# Reading a nanobody interface with PqqA binding protein

The starting design was a 116-residue nanobody (VHH), modelled with all three CDR loops against a patch of helices and loops on the PqqA binding protein from Pseudomonadota. The structures and changes in binding described here were all computed, and none was measured.

Target sequence: MSETTLNDIPQLRRGFRFQWEPAQNCHVLLYPEGMVKLNDSAAAILGQVDGDRSIAAIVAALRERFPESDGIEEDVLEFLEVARERSWIELH

Starting nanobody: QLQLVESGGGLVQAGGSMRLSCAASGTIVLNVVGWHRQAPGKQRELVAKIRGGDTYYDDSVKGRFTISRDNTKNTVYLQMNSLKVEDTAVYYCAADSFANPDGSYWGQGTQVTVSS

Computed backbone of the complex, before any changes:
């Protein structure tokens, strides 16, 4: 598989929906066979995925929200690689 | 993998104070870091959590416990004041997991015992 790069544009795969679930008090990822409850950090990254923004733009947005952090870029790349491996997202 | 090590627990009299520490390997700024506790025979419950500068407290500890973070030491603290016997529990530090987005990294826990 190709290596994930900052110029890639992540998009939820067809049939997946990201939303807040009041009954679970968390964000979830819904798909035809089930539901994944997301931890807060994964939800913060996935909430930036819109099929339009590059990974670089997502990292920049998260840096504004968390200005004293190191390693945001590496964390975002790690999560998006996990999400791709689980077939939640595609990279364009 | 992120590793979490709790310290600072022990025996304390009711009305007393105690500070727990959670030392983390690596950067935890995107991670939500929280303290949970589990009393004997009860389910584990969230006590406090922090992300960046935002904090949350369970109603049972609000006003008595304070969660804080020192990013230069990759350490999260729980200051516990006005301790009650009901606060007796094993306290766990937890942080979100990017490698398993529906899970968390957990420490081994530290015992807090509040005596009357």
């Amino acid at each position: 598989m190709s290596e994930t790069t900052l110029n890639d544009i992540p998009q939820l795969r067809r049939g997946f929906r990201f939303q807040w679930e009041p009954a679970q008090n968390c964000h979830v990822l819904l798909y035809p066979e089930g539901m994944v409850k997301l931890n807060d950090s994964a939800a913060a990254i996935l909430g930036q995925v819109d099929g339009d923004r590059s990974i670089a733009a997502i990292v920049a947005a998260l840096r504004e929200r968390f200005p004293e952090s190191d390693g945001i870029e590496e964390d975002v790349l790690e999560f998006l690689e996990v999400a791709r491996e689980r077939s939640w997202i595609e990279l364009h | 993998q992120l590793q979490l090590v709790e310290s600072g627990g022990g025996l304390v009299q009711a009305g007393g104070s105690m500070r727990l520490s959670c030392a983390a390997s690596g950067t935890i700024v995107l991670n939500v870091v929280g303290w949970h506790r589990q009393a004997p025979g009860k389910q584990r419950e969230l006590v406090a959590k922090i992300r960046g500068g935002d904090t949350y407290y369970d109603d049972s500890v609000k006003g008595r416990f304070t969660i804080s973070r020192d990013n230069t030491k990759n350490t999260v603290y729980l200051q516990m004041n006005s301790l009650k016997v009901e606060d007796t529990a094993v306290y766990y530090c937890a942080a979100d997991s990017f490698a398993n987005p529906d899970g968390s990294y957990w420490g081994q826990g530290t015992q807090v015992t509040v005596s009357s």

Numbering runs sequentially along each chain and follows no antibody scheme.

In CDR1, Val29 and Leu30 lay against target Phe66 and its neighbours, while the backbones of Leu30 and Val32 hydrogen-bonded to target Ser41. From CDR2, Lys49 and Arg51 reached target Asp40. CDR3 made hydrogen bonds along target Asn39, Asp40 and Ser41, and set Phe98 and Pro101 against the hydrophobic surface around target Phe79.

Each mutant was compared with the parent sequence, meaning the best design up to that point.

## 1. Val29→Ala, Ser97→Tyr and Asp102→Gly

This triple mutant ranked worse and was dropped. Val29 in CDR1 had rested on target Phe66 and Ser69. In CDR3, the Ser97 backbone had bonded to target Asn39, while Asp102 only grazed the surface. The mutant had no reliable pose, and no single substitution could be blamed.

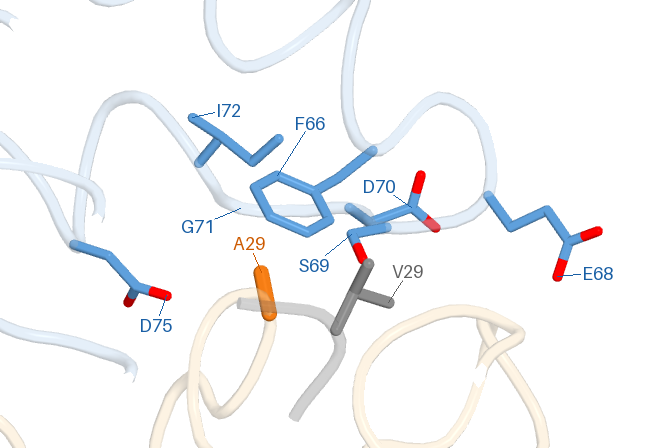
Val29→Ala, with the old side chain in gray, the new one in orange, and target residues including Phe66 and Ser69 in blue. The close-ups each come from a single predicted structure, whose polar contacts are dashed; the text goes by what most predictions agree on, which may be fewer bonds.

## 2. Arg51→Phe

Arg51→Phe in CDR2 was predicted to stabilize the complex greatly, and it entered the parent sequence. Arginine had hydrogen-bonded to the backbone of target Asp40 and leaned on target Phe66. Phenylalanine gave up that bond, kept Phe66 and added target Ala44, although binder Leu30 lost touch with target Ile72. This patch apparently suited a nonpolar ring better than a flexible, charged chain.

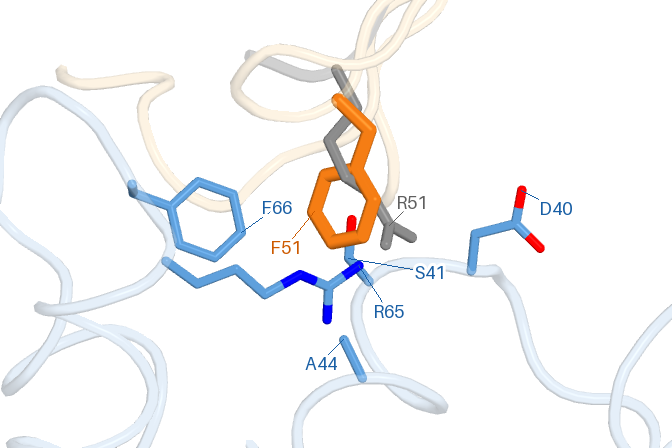
Arg51→Phe beside target Asp40, Ala44 and Phe66.

## 3. Val32→Thr

Threonine at CDR1 position 32 ranked far worse. Valine had sat against target Asp40, with its backbone bonded to target Ser41. The mutant could not be placed confidently. Since the two side chains are similar in shape, the cost may have come from partly burying a hydroxyl.

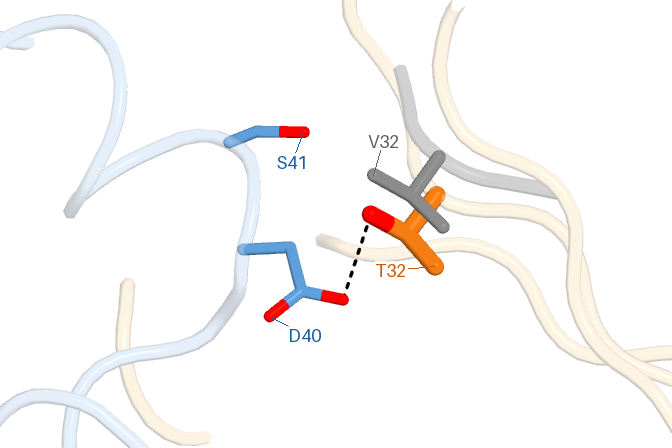
Val32→Thr next to target Asp40 and Ser41.

## 4. Asp96→Leu, Pro101→Gly and Asp102→Asn

Together, these CDR3 substitutions were predicted to be very harmful. Asp96 had hydrogen-bonded to target Asp40 and Ser41. Pro101 had bonded through its backbone to target Asn39 and nestled against Phe79, Val82 and Trp88, whereas binder Asp102 was peripheral. No dependable pose emerged, but lost polar bonds and a floppier loop were both plausible causes.

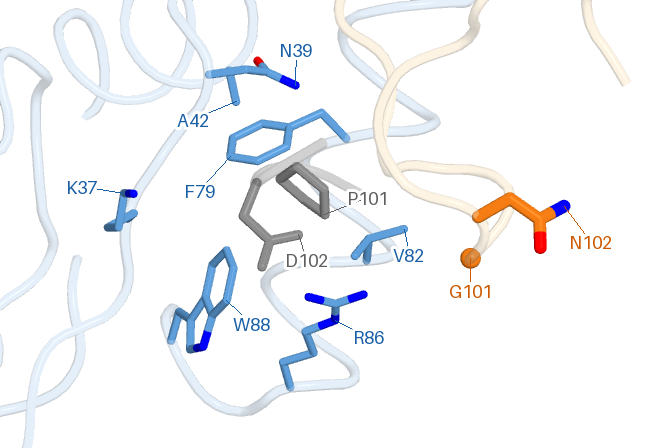
Pro101→Gly and Asp102→Asn laid onto the parent's pose, near target Asn39, Phe79, Val82 and Trp88.

## 5. Thr27→Ile, Leu30→Phe and Gly103→Asp

The combination ranked far worse than the parent sequence. In CDR1, Ile27 settled on target Asp70, and Phe30 kept leucine's contacts while adding target Ile72. In CDR3, Asp103 retained the backbone bond to target Asn39. Binder Val29 came away from target Phe66, but the contacts hardly explained so large a drop.

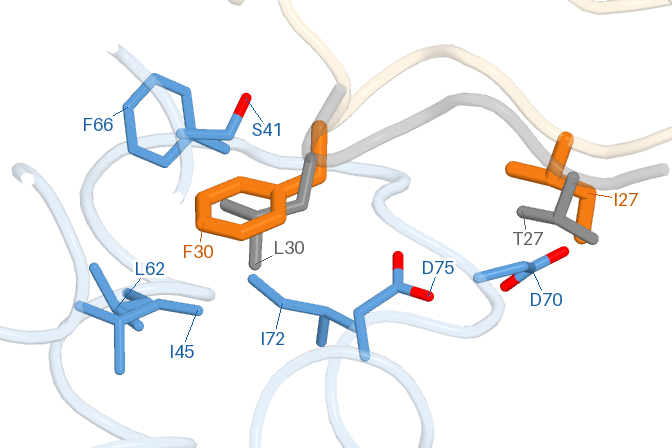
Leu30→Phe and Thr27→Ile among target Ile45, Leu62, Phe66, Asp70 and Ile72.

## 6. Phe98→Trp

Enlarging CDR3 Phe98 to tryptophan was predicted to destabilize the complex severely. Phenylalanine had occupied a site between helices, lined by target Ser41, Ile45, Asp75, Glu78 and Phe79. The indole may have been too big for it, though there was no trustworthy pose to confirm this.

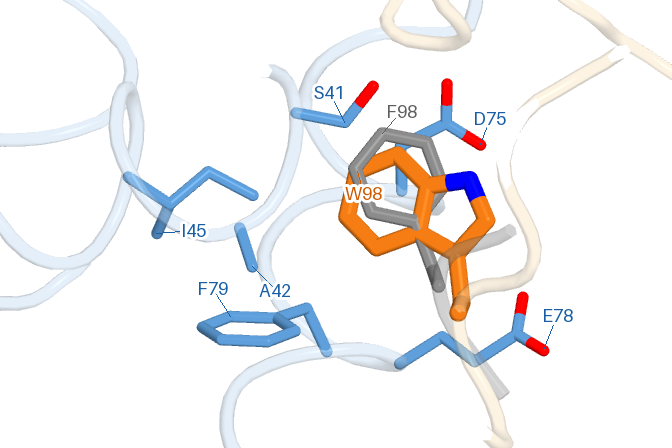
Phe98→Trp with target Ile45, Asp75, Glu78 and Phe79.

## 7. Leu30→Ile

Swapping CDR1 Leu30 for its isomer ranked far worse. Leucine had touched target Ile45, Leu62 and Phe66 and made a backbone bond to Ser41. Isoleucine traded all of that for target Ile72, and binder Val29 also lost Phe66. Branching next to the backbone probably changed how the loop could sit.

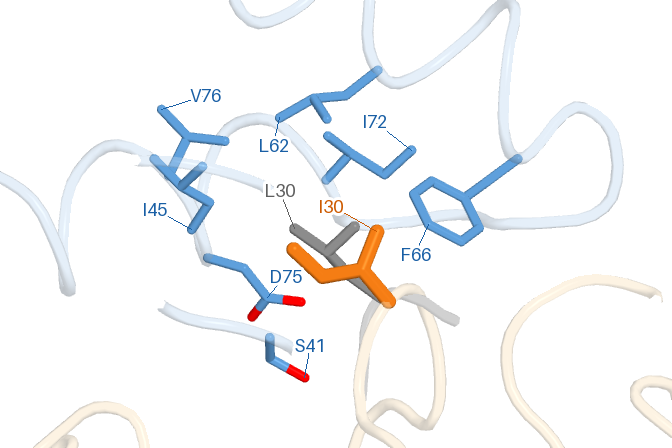
Leu30→Ile near target Ser41, Ile45, Phe66 and Ile72.

## 8. Asn31→Asp

Asn31→Asp in CDR1 was predicted to be strongly harmful. Asparagine had only brushed target Ser41 and Asp75, and the mutant's placement was uncertain. A new negative charge close to Asp75 was a likely source of repulsion.

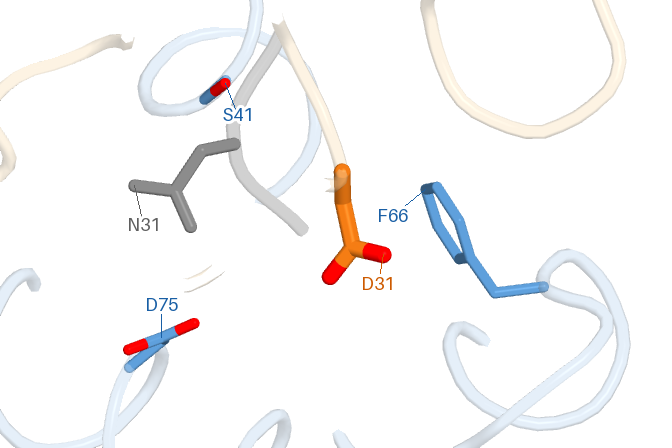
Asn31→Asp overlaid on the parent's pose, with target Ser41, Phe66 and Asp75.

## 9. Asp96→Leu

On its own, Asp96→Leu in CDR3 also ranked far worse. Aspartate had hydrogen-bonded to the target backbone at Asp40 and Ser41, and to the Ser41 side chain. A carboxylate suits the exposed NH groups at the start of a helix, and leucine cannot accept such bonds. No reliable pose remained, consistent with the loss of an anchor.

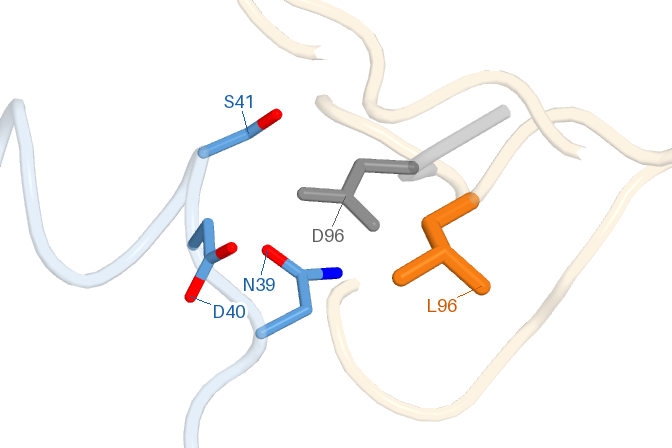
Asp96→Leu facing target Asn39, Asp40 and Ser41.

## 10. Phe51→Leu

Leucine at CDR2 position 51 was predicted to destabilize the complex sharply, so phenylalanine stayed. Leucine still met target Phe66 but no longer reached Ala44. New contacts from binder Leu30 and Val32 did not compensate. Hydrophobicity alone seemed insufficient without the ring's reach and flat face.

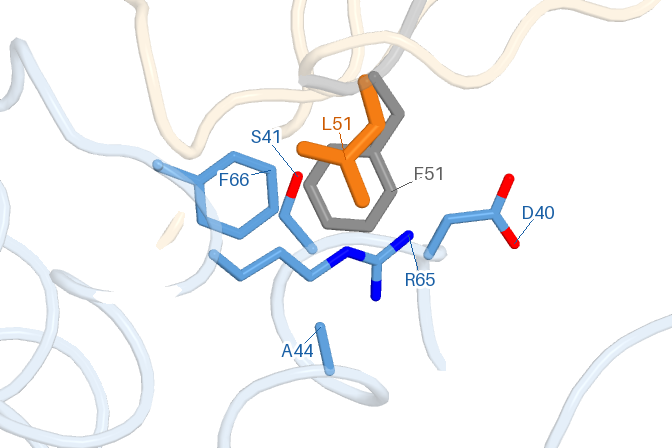
Phe51→Leu alongside target Ala44 and Phe66.

## 11. Phe98→Leu

Phe98→Leu in CDR3 ranked better and was carried forward. Leucine kept target Ser41, Ile45, Asp75 and Phe79, released Glu78 and picked up Ala42. CDR1 shifted as well: Val29 moved from target Phe66 to Ser41 and Asp75, and binder Leu30 lost its backbone bond to Ser41. Taken with the tryptophan result, this suggested a site better fitted by a compact hydrophobic group.

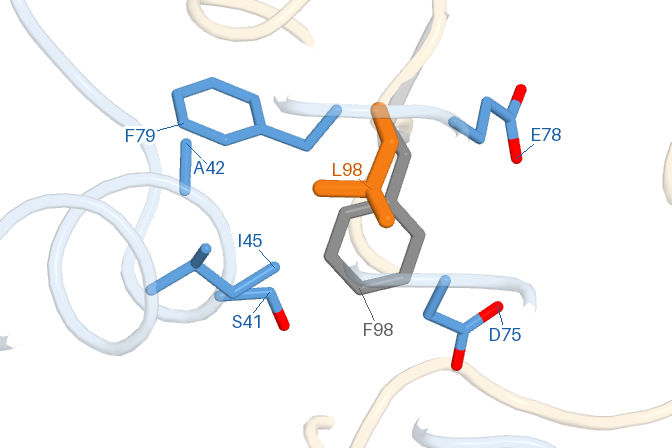
Phe98→Leu amid target Ser41, Ala42, Ile45 and Phe79.

## 12. Leu30→Gln

Glutamine at CDR1 position 30 was predicted to be highly harmful. In the new parent sequence, leucine lay on target Ser41, Phe66 and Ile72, with a backbone bond to Ser69. Glutamine instead hydrogen-bonded to target Asp75, and neighbouring CDR1 contacts rearranged. The new bond presumably could not repay the lost hydrophobic burial.

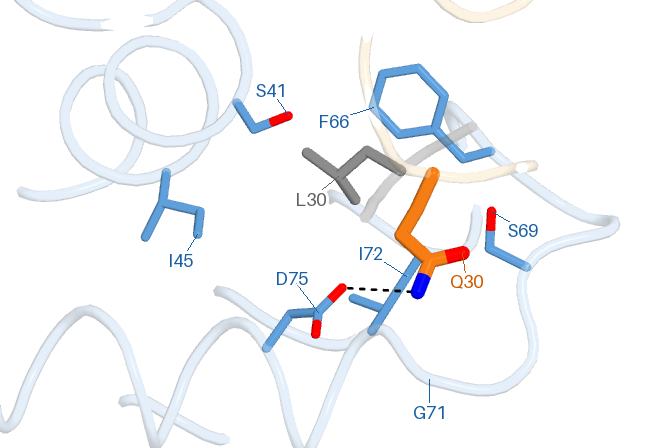
Leu30→Gln with target Phe66, Ser69, Ile72 and Asp75.

## 13. Gly52→Leu

The CDR2 mutant Gly52→Leu ranked far worse. Glycine had scarcely reached target Phe66, whereas leucine pressed against it, and binder Val29 and Leu30 changed partners. The added contact did not explain the result. Perhaps the turn needed glycine's backbone freedom.

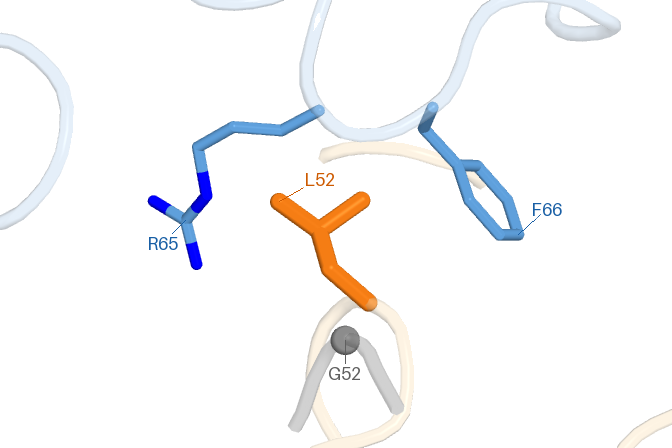
Gly52→Leu by target Arg65 and Phe66.

## 14. Val32→Pro

Proline at CDR1 position 32 was predicted to destabilize the complex greatly. Valine was by now only skimming target Asp40 and Ser41, and proline made firmer contact with Asp40. However, binder Leu30 and Asn31 lost their hydrogen bonds to target Ser69 and Glu68, respectively, suggesting that the rigid ring distorted the loop.

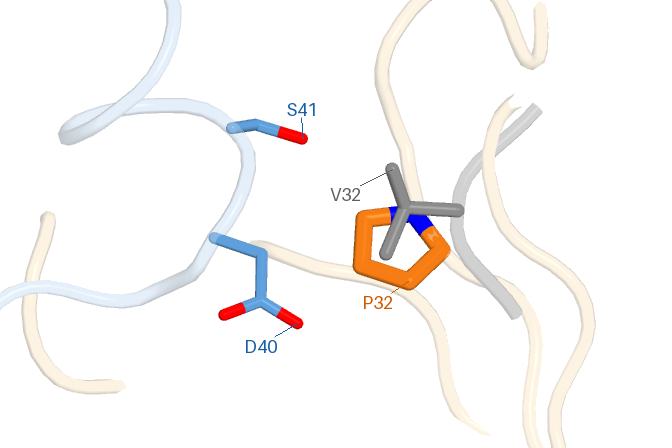
Val32→Pro opposite target Asp40 and Ser41.

## 15. Leu98→Asn

With asparagine at CDR3 position 98, the design ranked far worse. The amide bonded to the backbone of target Asp75 and lay against Glu78 and Phe79, abandoning leucine's contacts with Ser41, Ala42 and Ile45. The two side chains are close in size, so polarity was the likely problem.

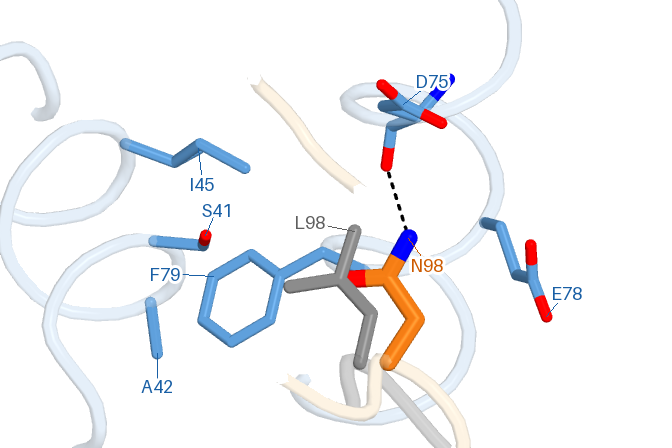
Leu98→Asn among target Ala42, Ile45, Asp75 and Phe79.

## 16. Val29→Phe

Val29→Phe in CDR1 was predicted to be very harmful. Valine had touched target Ser41 and Asp75, and the ring extended further onto Ala42, Ile45 and Phe79. Meanwhile, binder Leu98 lost target Ser41, Ala42 and Ile45. The two loops appeared to compete for the same site.

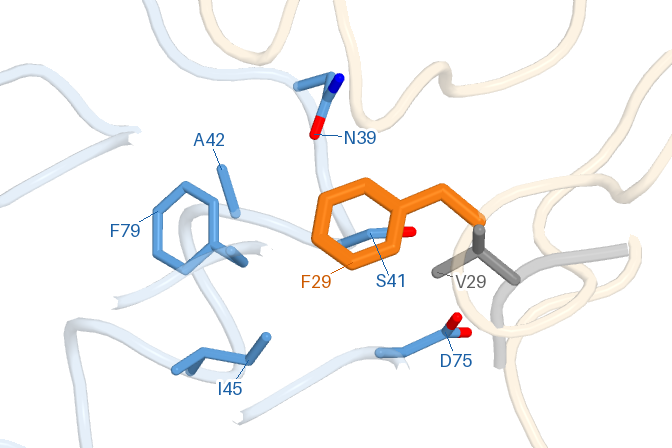
Val29→Phe with target Ser41, Ala42, Ile45 and Phe79.

## 17. Gly103→Gln

This CDR3 substitution was predicted to be harmless, ranking about level with the parent sequence, and was not kept. Both residues bonded to target Asn39 through the backbone, which probably left the side chain little to do.

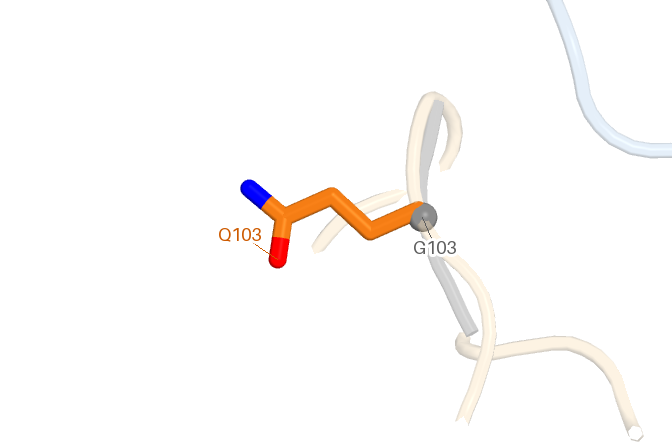
Gly103→Gln, with no target residue near enough to be drawn.

## 18. Asn31→Arg, Val32→Ala and Ala99→Arg

As a set, these substitutions were predicted to be helpful, and all joined the parent sequence. In CDR1, Arg31 exchanged asparagine's contacts with target Glu68 and Ser69 for salt bridges to Asp75 and Glu78. Binder Ala32 sat on target Asp40 and restored the backbone bond to Ser41. In CDR3, Arg99 kept the backbone bond to target Arg86 and added a salt bridge to Glu78.

Binder Leu30 also recovered its bond to target Ser41. Charge complementarity and a reseated CDR1 were both reasonable explanations, but none of these substitutions was tested alone.

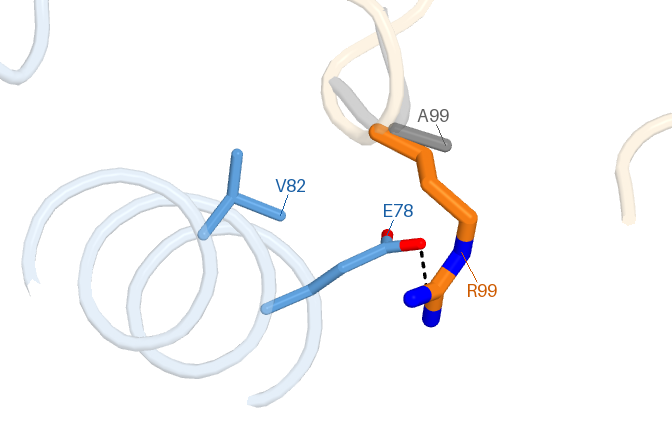
Ala99→Arg near target Glu78 and Val82.

## 19. Lys49→Asn

Lys49→Asn in CDR2 ranked about the same, and lysine was retained. The salt bridge to target Asp40 gave way to a marginal contact. That bridge seemingly contributed little, as often happens when pairing two charges only just repays the cost of removing their water.

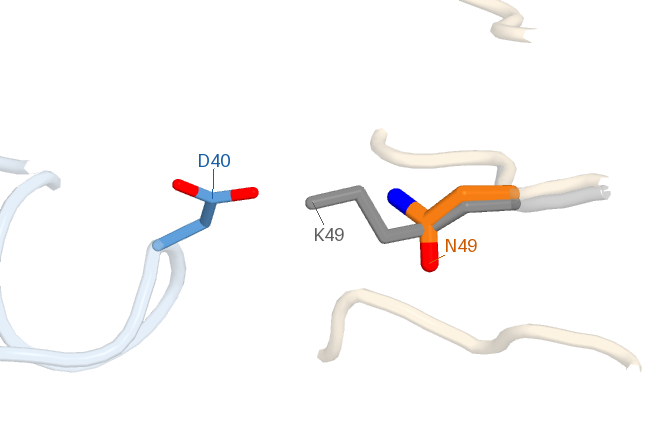
Lys49→Asn beside target Asp40.

## The best design and what this target wants

The best design carried Asn31→Arg, Val32→Ala, Arg51→Phe, Phe98→Leu and Ala99→Arg. It ranked far better than the start, and its interface was predicted with confidence.

Final nanobody: QLQLVESGGGLVQAGGSMRLSCAASGTIVLRAVGWHRQAPGKQRELVAKIFGGDTYYDDSVKGRFTISRDNTKNTVYLQMNSLKVEDTAVYYCAADSLRNPDGSYWGQGTQVTVSS

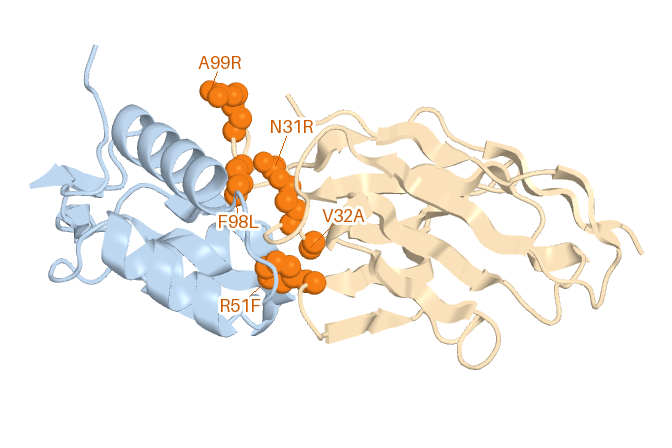
The whole final complex, with the target in pale blue, the binder in pale orange and side chains that differ from the start as orange spheres.

The predictions favored a polar anchor flanked by closely fitted hydrophobic groups. Binder Asp96 supplied the anchor at target Asp40 and Ser41, while the CDR3 backbone held target Asn39 and binder Pro101 covered target Phe79, Val82 and Trp88. Around these, the preferred binder residues were phenylalanine at 51, against target Ala44 and Phe66; leucine at 98, between target Ile45 and Phe79; and leucine at 30, against target Ile45, Phe66 and Ile72.

Arginines at binder positions 31 and 99, facing the target's acidic Asp75 and Glu78, were favored as a package with alanine at 32. Binder positions 49 and 103 tolerated asparagine and glutamine, respectively.

On the binder, the predictions argued against extra bulk at 29, 52 or 98, polar replacements at 30, 32 or 98, isoleucine at 30, proline at 32, negative charge at 31, and a hydrophobic residue in place of Asp96.